# Mutating an antibody Fv against an Allokutzneria AMED_5909 family protein

Target sequence: MRVTTWSQAMGVRTLRDAHEAVRQLRPAPDAPLRDWRDFHERSAAVYTQVADVDRGHHHEALYWVNRDTERAHDFAQLIDRAIRGPR

Starting Fv: VH: EVKLEESGGGLVQPGGSMKLSCVASGFDVSDYFMNWVRQSPEKGLEWVAEIGLKSPGGGTHYAESVKGRFTISRDDSKSSVYLQMNNLRPEDTGIYYCTRTHFGALKYWGQGTLVTVSA VL: DIVLTQSPASLAVSLGQRATISCRASESVDSSSGAEFNWFQQKPGQPPKLLIYSASKLASGVPARFSGSGSGTDFSLNIHPMEEDDIAMYFCQQNFKPPQTFGGGTKLEIK

Structure prediction before any mutation:
């Protein structure tokens, strides 16, 4: 499955396809922090949608929503520190 | 500053019960995966349990060796995570650490609390 | 369960030289966002200290002489140059999926 947009990723119907679609949309390792935060936010949306559609993997999909949500939060904190500096 | 402080360990006989507490400060416990990890000379470091974020509810997971006997829980109003341990066995003996993740890694650790299960 | 096989169990390295510790996972630990693989240092009477996360990212406050590499199933921790402060136990760990698992540890000593 070839995925180049988040619109395409939002169309997947299984947890397996969600993993592959999200992997294909991953930023470069040195991409800006904002790109990584956005990646995790959009990834969380993909797994949220899959949790509703792939009924047999509902709880597993929610687990991956949790992982992405926490990492988006971690990147948001790094962005905030870069703007404001350490306390 | 992120801080974790475990308490509740001690000596208990096989078949007994014990509840460990972990008081957190410097962050909201509902926003992170929280974990218990134990360590013994025989088995080394062993992950025991995790509890996911409050929203959306990601649930709990357990090591097979403790499933059905241990329960991880969280009380956000007390900034605390708990580990209820029932039907304890000698192989549950070890130092129990409360941990918080950072980018999925177990970055923040408490000092640990010793649990000894012995006749 | 993902089994992490760490080697060697014990390693003695001269001051100033390179220490290399290996860890192999029984299945891939690469998630959609990257490697879910970490390295810890532990000294007696202390909890583990995170050194490397996501296979190769240096944790805050960790000296640059520590580095990590690898992906999929094969990972390495390098320490160069070896210093006395680096005498400790070292553990690899995966956070790809529950149950999270640790390697058996490597005792690092001065030769």
């Amino acid at each position: 499955m070839r995925v180049t947009t988040w619109s395409q990723a939002m169309g997947v119907r299984t947890l397996r396809d969600a993993h592959e679609a999200v992997r294909q949309l991953r930023p470069a390792p040195d991409a800006p922090l904002r790109d990584w935060r956005d990646f995790h936010e959009r990834s969380a949306a993909v797994y949220t949608q899959v949790a509703d559609v792939d009924r047999g993997h509902h709880h597993e999909a929610l687990y991956w929503v949790n992982r992405d949500t926490e990492r988006a939060h971690d990147f948001a904190q790094l962005i905030d520190r870069a703007i404001r500096g350490p306390r | 500053e992120v801080k974790l402080e475990e308490s509740g360990g001690g000596l208990v006989q096989p078949g007994g019960s014990m509840k460990l507490s972990c008081v957190a400060s410097g962050f909201d416990v509902s926003d992170y995966f929280m974990n218990w990890v134990r360590q013994s000379p025989e088995k080394g470091l062993e992950w025991v349990a995790e509890i996911g974020l409050k929203s959306p509810g990601g649930g709990t997971h357990y090591a097979e060796s403790v499933k059905g006997r241990f329960t991880i829980s969280r009380d956000d109003s007390k900034s605390s995570v708990y580990l209820q341990m029932n039907n304890l066995r000698p192989e549950d003996t070890g130092i129990y650490y409360c941990t918080r993740t950072h980018f999925g890694a177990l970055k923040y650790w408490g000092q640990g609390t010793l649990v000894t299960v012995s006749a | 369960d993902i089994v992490l096989t760490q080697s060697p169990a014990s390693l003695a390295v001269s001051l100033g030289q390179r220490a290399t510790i290996s860890c192999r996972a029984s299945e891939s630990v690469d998630s959609s966002s990257g490697a879910e693989f970490n390295w810890f240092q532990q000294k007696p009477g202390q909890p583990p200290k995170l050194l490397i996360y996501s296979a190769s990212k240096l944790a805050s406050g960790v000296p640059a002489r520590f580095s990590g590499s690898g992906s999929g199933t094969d990972f390495s921790l390098n320490i160069h140059p070896m210093e006395e402060d680096d005498i400790a136990m070292y553990f690899c760990q995966q956070n790809f999926k529950p149950p999270q698992t640790f390697g058996g540890g490597t005792k690092l000593e001065i030769k």

The site on this AMED_5909 family protein is mostly helical. VH lies along the target from Tyr63 to Leu78, including the acidic Glu70 and Asp74, while VL meets target Trp64, Arg67 and Arg71 and reaches toward Val22 and Phe39.

Antibody residues are marked VH or VL, unmarked residues belong to the target, and numbering is sequential along each chain. All structures and effects on binding described here are computed predictions, not laboratory measurements.

## VH Tyr32Arg

VH Tyr32Arg, in CDR-H1, ranks better than the starting design and is carried forward. The tyrosine rests against Glu70 and His73 and hydrogen-bonds to His73 and Gln77. Arginine stays against Glu70 and forms salt bridges with it and Asp74, so matching the charge of this acidic patch probably explains the gain.

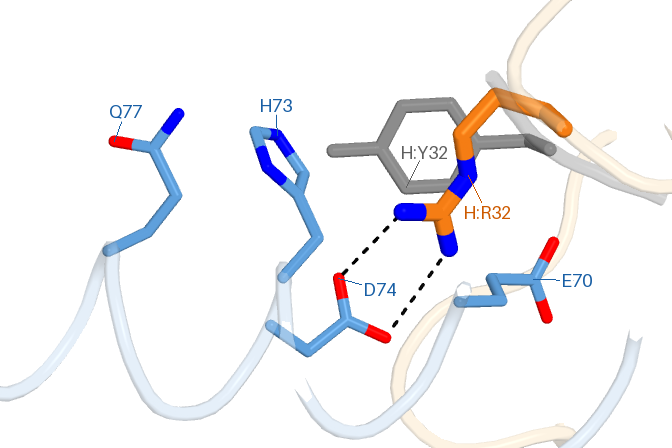
VH Tyr32Arg, with the old side chain gray, the new one orange, and target Glu70, His73, Asp74 and Gln77 blue. The close-ups each come from a single predicted structure, whose polar contacts are dashed; the text goes by what most predictions agree on, which may be fewer bonds.

## VH Phe33Leu

VH Phe33Leu ranks about level with the best design so far and is not kept. This CDR-H1 side chain trades packing against Tyr63 for Glu70, while VH Glu50 gains a salt bridge to Arg67 and VH Leu53 lets go of Asn66. The gains and losses may cancel.

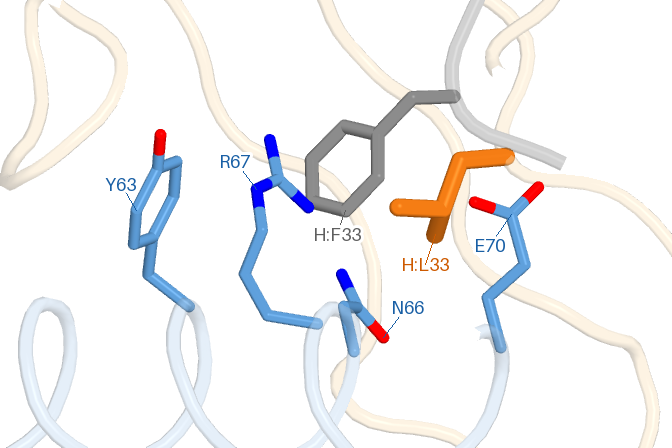
VH Phe33Leu with target Tyr63, Asn66, Arg67 and Glu70.

## VH Leu53Glu + VL Gly34Pro

VH Leu53Glu + VL Gly34Pro is far inferior by the score. In CDR-H2, the glutamate gives up packing on Asn66 and hydrogen-bonds to His73 and the Glu70 backbone, while the CDR-L1 proline only grazes Trp36 and Phe75. An acid beside Glu70 or a stiffened loop could be responsible.

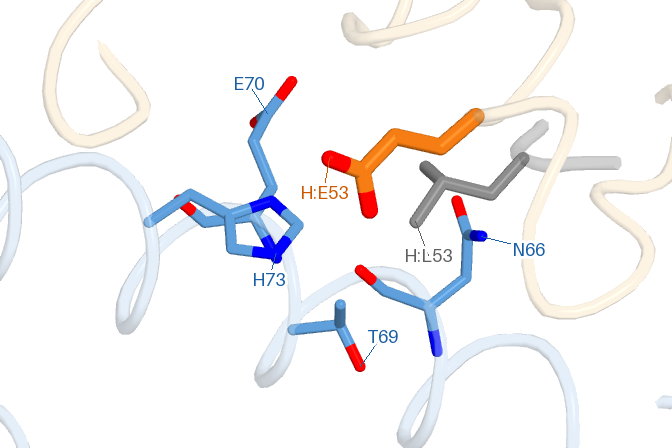
VH Leu53Glu with target Asn66, Thr69, Glu70 and His73.

## VH Gly104Phe + VL Ser33Arg + VL Gly34Arg

This combination ranks far worse. VH Phe104 adds CDR-H3 packing against Arg71, but VL Arg33 loses the serine's contact with Phe39 and hydrogen bond to Arg71, and VL Arg34 finds no stable partner. Extra positive charge plausibly suits a surface bearing Arg26 and Arg71 poorly.

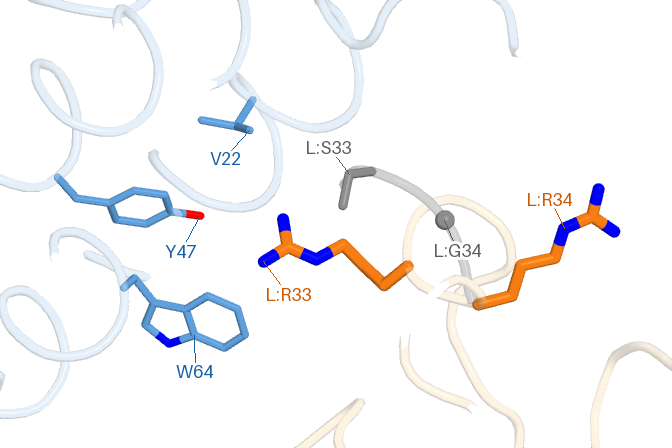
VL Ser33Arg + VL Gly34Arg with target Val22, Tyr47 and Trp64, the old binder overlaid on the new pose.

## VH Asp31Phe + VH His102Leu

VH Asp31Phe + VH His102Leu is superior by the score and becomes the best design so far. In CDR-H3, leucine packs against Asp74, which the histidine only brushes. VH position 31 hardly touches Glu70 before or after, though removing an acid near it may help. Neither mutation can be credited alone.

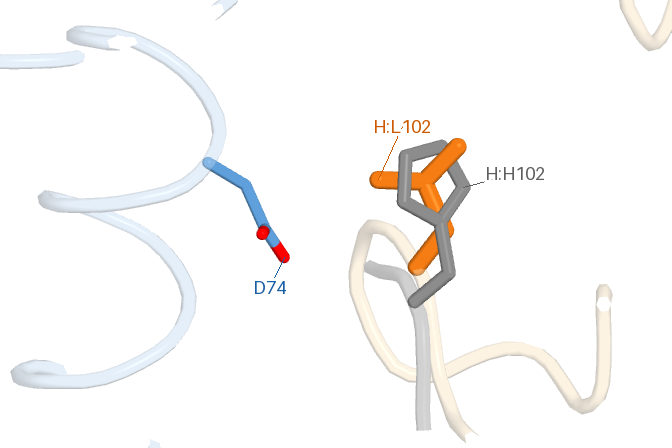
VH His102Leu with target Asp74.

## VH Gly57Leu + VH Phe103Ser

With VH Gly57Leu + VH Phe103Ser, the design ranks far worse. VH position 57 stays at the fringe of the interface. In CDR-H3, serine keeps the backbone hydrogen bond to Asp74 but loses the ring's packing against Asp74, Phe75 and Leu78, probably leaving a hydrophobic patch uncovered.

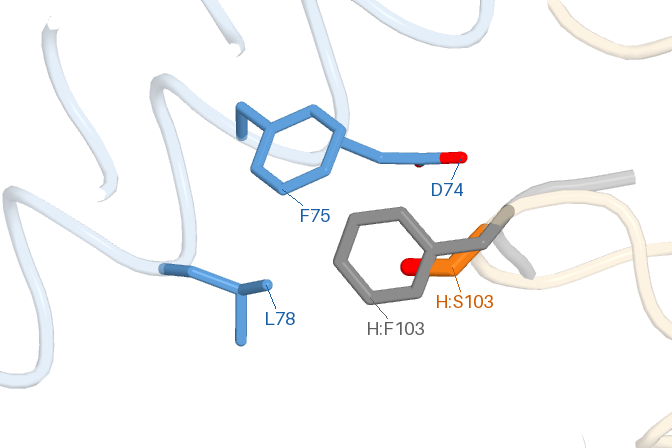
VH Phe103Ser with target Asp74, Phe75 and Leu78.

## VH Gly52Ala + VH Ser55Pro + VH Phe103Leu

These mutations leave the ranking essentially unchanged and are not adopted. VH Leu103 preserves the phenylalanine's contacts. In CDR-H2, VH Ala52 gains packing against Asn66, but VH positions 53, 55 and 56 lose their backbone hydrogen bonds to it, perhaps an even trade.

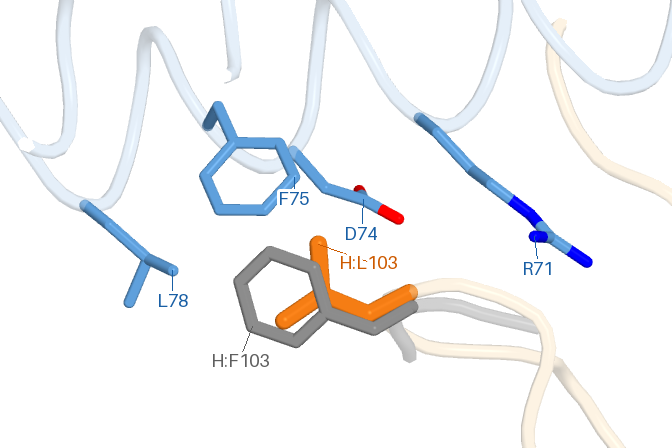
VH Phe103Leu with target Arg71, Asp74, Phe75 and Leu78.

## VH Phe103Leu

Alone, VH Phe103Leu ranks about the same, so the best design so far stands. Leucine keeps the backbone hydrogen bond to Asp74 and still covers Asp74 and Phe75, though no longer Leu78. A sizeable hydrophobic side chain appears sufficient here, even without a ring.

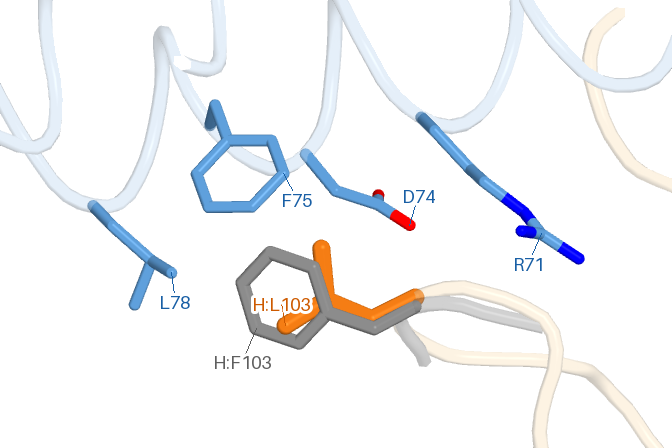
VH Phe103Leu beside target Arg71, Asp74, Phe75 and Leu78.

## VH Gly57Leu

VH Gly57Leu makes little difference by the score and is set aside. Like the glycine, this CDR-H2 leucine only skims Leu62 and Asn66. Its neutrality points to VH Phe103Ser as the likely cause of the large drop when the two are paired.

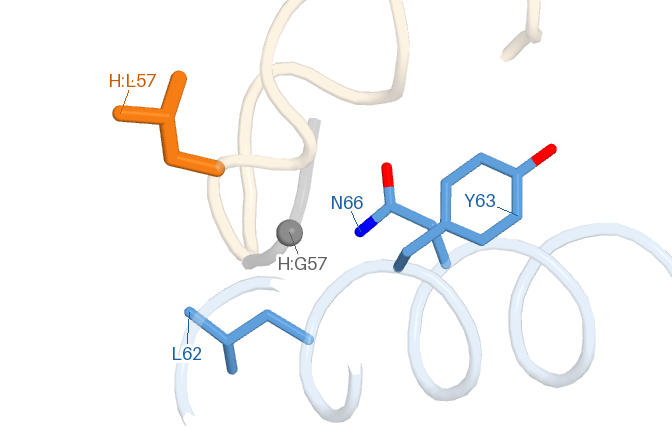
VH Gly57Leu with target Leu62, Tyr63 and Asn66.

## VH Arg32Gln + VH Leu53Ile + VH Ser55Arg

This variant is far inferior by the score. VH Gln32 replaces the salt bridges to Glu70 and Asp74 with a hydrogen bond to Asp74. VH Ile53 loses Glu70 packing and the backbone bond to Asn66, while VH Arg55 settles against Asn66 and Thr69. The lost charge at VH position 32 is a reasonable suspect, even though VH Arg100 now pairs with Asp74.

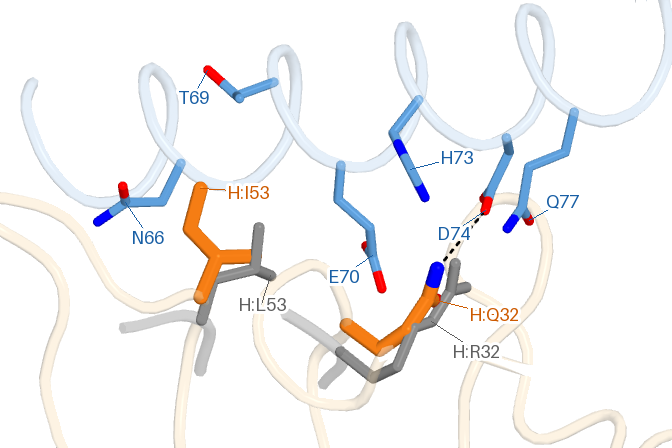
VH Arg32Gln + VH Leu53Ile with target Asn66, Thr69, Glu70 and Asp74.

## VL Ser32Asp + VL Ser33Ala

VL Ser32Asp + VL Ser33Ala ranks far worse. VL Ser32 fits against His19, Val22 and Arg23 and hydrogen-bonds to Tyr47, while VL Ser33 touches Phe39 and bonds to Arg71. Their replacements make only glancing contact, and the aspartate forms no salt bridge despite nearby Arg23 and Arg26. CDR-L1 seems to depend more on close fit than on charge here.

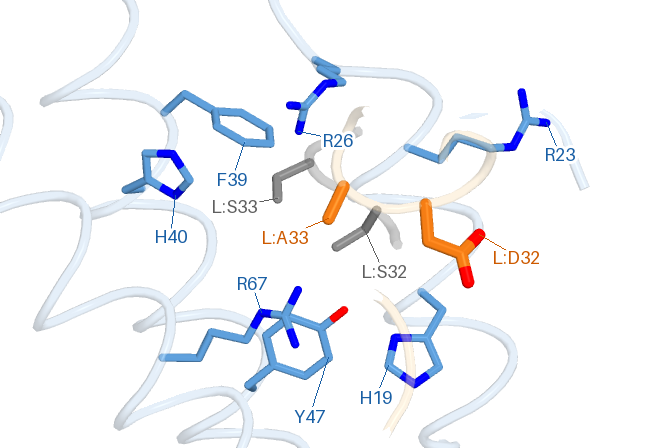
VL Ser32Asp + VL Ser33Ala with target His19, Arg23, Arg26, Phe39 and Tyr47.

## VH Phe33Trp + VH Pro56Ile + VH Leu102Tyr

Together, these mutations rank far worse than the best design so far. VH Ile56 gains packing against Leu62, Val65, Asn66 and Thr69. However, VH Trp33 no longer packs against Glu70, VH Tyr102 scarcely meets Asp74, and VH Leu53 leaves Thr69 and Glu70. The larger rings may disturb the fit along the helix.

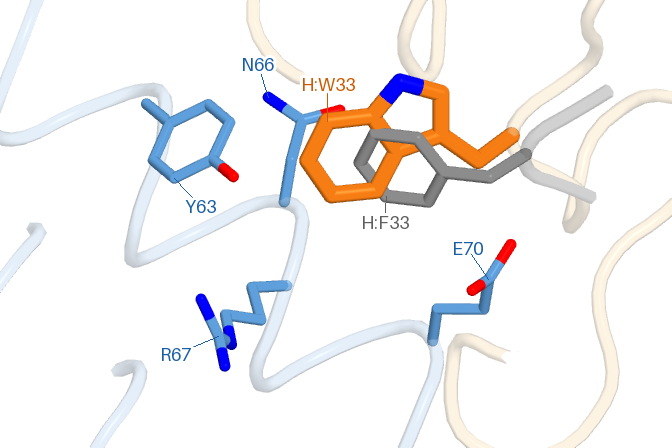
VH Phe33Trp with target Tyr63, Asn66, Arg67 and Glu70.

## VH Ser55Lys + VH Phe103Leu + VL Ser33Tyr

This combination ranks better, and all three mutations are carried forward. Where VL Ser33 reaches Phe39 and Arg71, tyrosine also nestles against His40, Trp64, Arg67 and Asp68, hydrogen-bonding to the Asp68 side chain and the backbones of Trp64 and Asp68. VH Lys55 exchanges a backbone bond to Asn66 for packing, and VH Leu103 retains the phenylalanine's contacts. The tyrosine is a plausible source of the gain, but no variant separates it from the lysine.

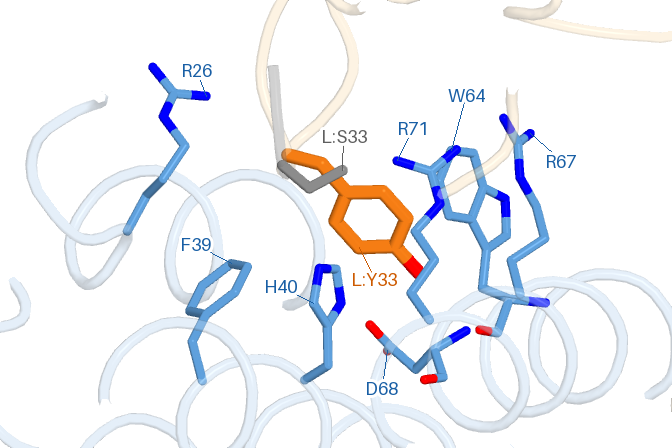
VL Ser33Tyr with target Phe39, His40, Trp64, Arg67, Asp68 and Arg71.

## VH Glu50Ser + VH Leu102Asp

By the score, VH Glu50Ser + VH Leu102Asp is far inferior. The short CDR-H2 serine loses the glutamate's hydrogen bond and packing with Tyr63, and the aspartate puts a negative charge where leucine rests against Asp74. Both lost contact and repulsion probably contribute.

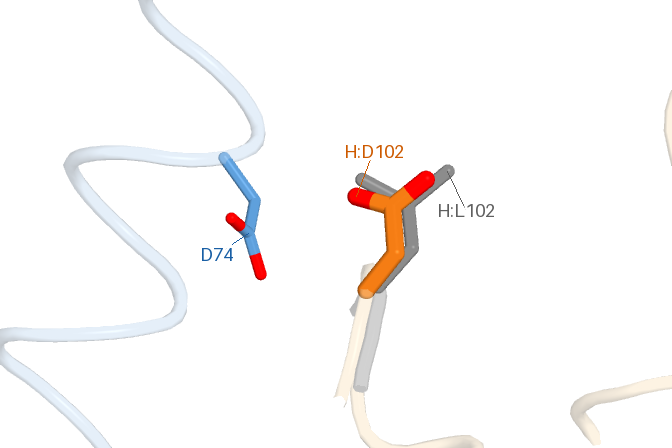
VH Leu102Asp with target Asp74.

## VH Thr101Arg + VL Gly34Glu + VL Pro98Ile

The design carrying these mutations ranks far worse. In CDR-H3, arginine turns the threonine's hydrogen bond with Glu70 into a salt bridge, but also approaches Arg67, where repulsion may outweigh the benefit. VL Glu34, like the glycine, only brushes Arg26, and VL Ile98 in CDR-L3 keeps the contact with Tyr63, so their own contacts explain little.

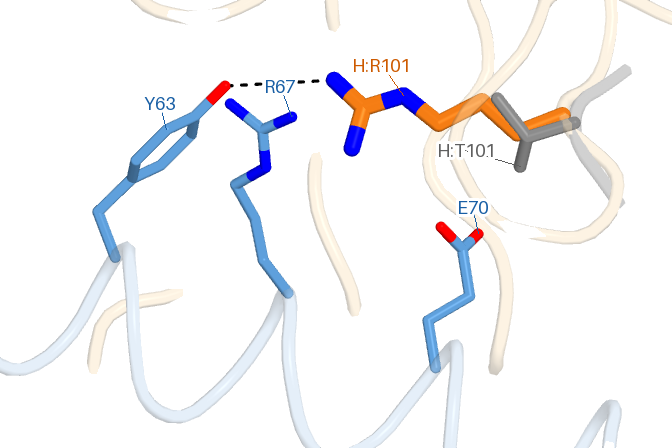
VH Thr101Arg with target Tyr63, Arg67 and Glu70.

## VH Phe31Asn + VH Leu102His + VL Ser32Asp

This set is far inferior by the score. VH Asn31 remains marginal to Glu70, and VH His102 still lies against Asp74. VL Asp32 keeps Val22 and Tyr47 but loses His19, Arg23 and the backbone bond to Arg26. That may be costly, although the variant also replaces both residues of an earlier favorable VH pair.

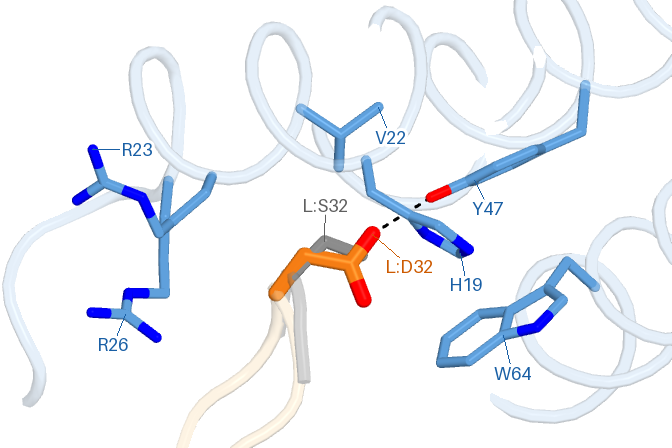
VL Ser32Asp with target His19, Val22, Arg23, Arg26 and Tyr47.

## The final design

The overall best design is VH Asp31Phe + VH Tyr32Arg + VH Ser55Lys + VH His102Leu + VH Phe103Leu + VL Ser33Tyr. It ranks far better than the start, and its interface is predicted with confidence.

Final Fv: VH: EVKLEESGGGLVQPGGSMKLSCVASGFDVSFRFMNWVRQSPEKGLEWVAEIGLKKPGGGTHYAESVKGRFTISRDDSKSSVYLQMNNLRPEDTGIYYCTRTLLGALKYWGQGTLVTVSA VL: DIVLTQSPASLAVSLGQRATISCRASESVDSSYGAEFNWFQQKPGQPPKLLIYSASKLASGVPARFSGSGSGTDFSLNIHPMEEDDIAMYFCQQNFKPPQTFGGGTKLEIK

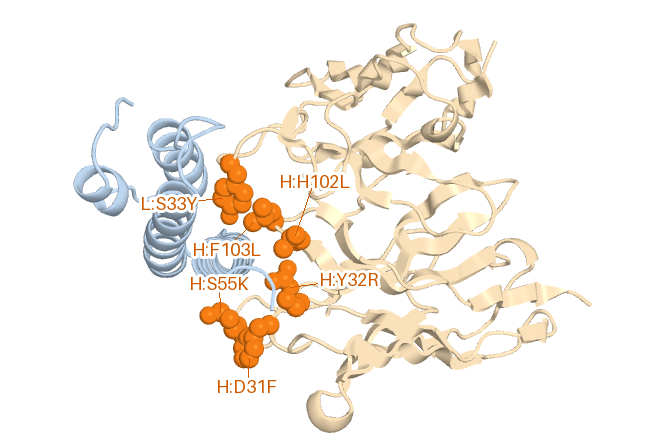
The final complex, with the target pale blue, the binder pale orange and side chains that differ from the start as orange spheres.

## What this target wants from a binder

The predictions favor complementary charge along the central helix: VH Arg32 against Glu70 and Asp74, with the unvaried VL Glu36 against Arg67 and Arg71. They also favor leucine at VH position 102 and a substantial hydrophobic residue, leucine or phenylalanine, at VH position 103 over Phe75 and Leu78. VH Phe33, VH Glu50, VH Leu53 and VH Thr101 supply packing and hydrogen bonds from Tyr63 to Glu70. In CDR-L1, the preferred arrangement is the small, polar VL Ser32 beside VL Tyr33, which offers both a ring and a hydroxyl among Phe39, Trp64 and Asp68.

The cautions are less certain because they come from combined mutations. The predictions disfavor acids at VH positions 53 and 102 or VL position 32, arginine at VH position 101 or VL positions 33 and 34, loss of the positive charge at VH position 32, and a small polar residue at VH position 103.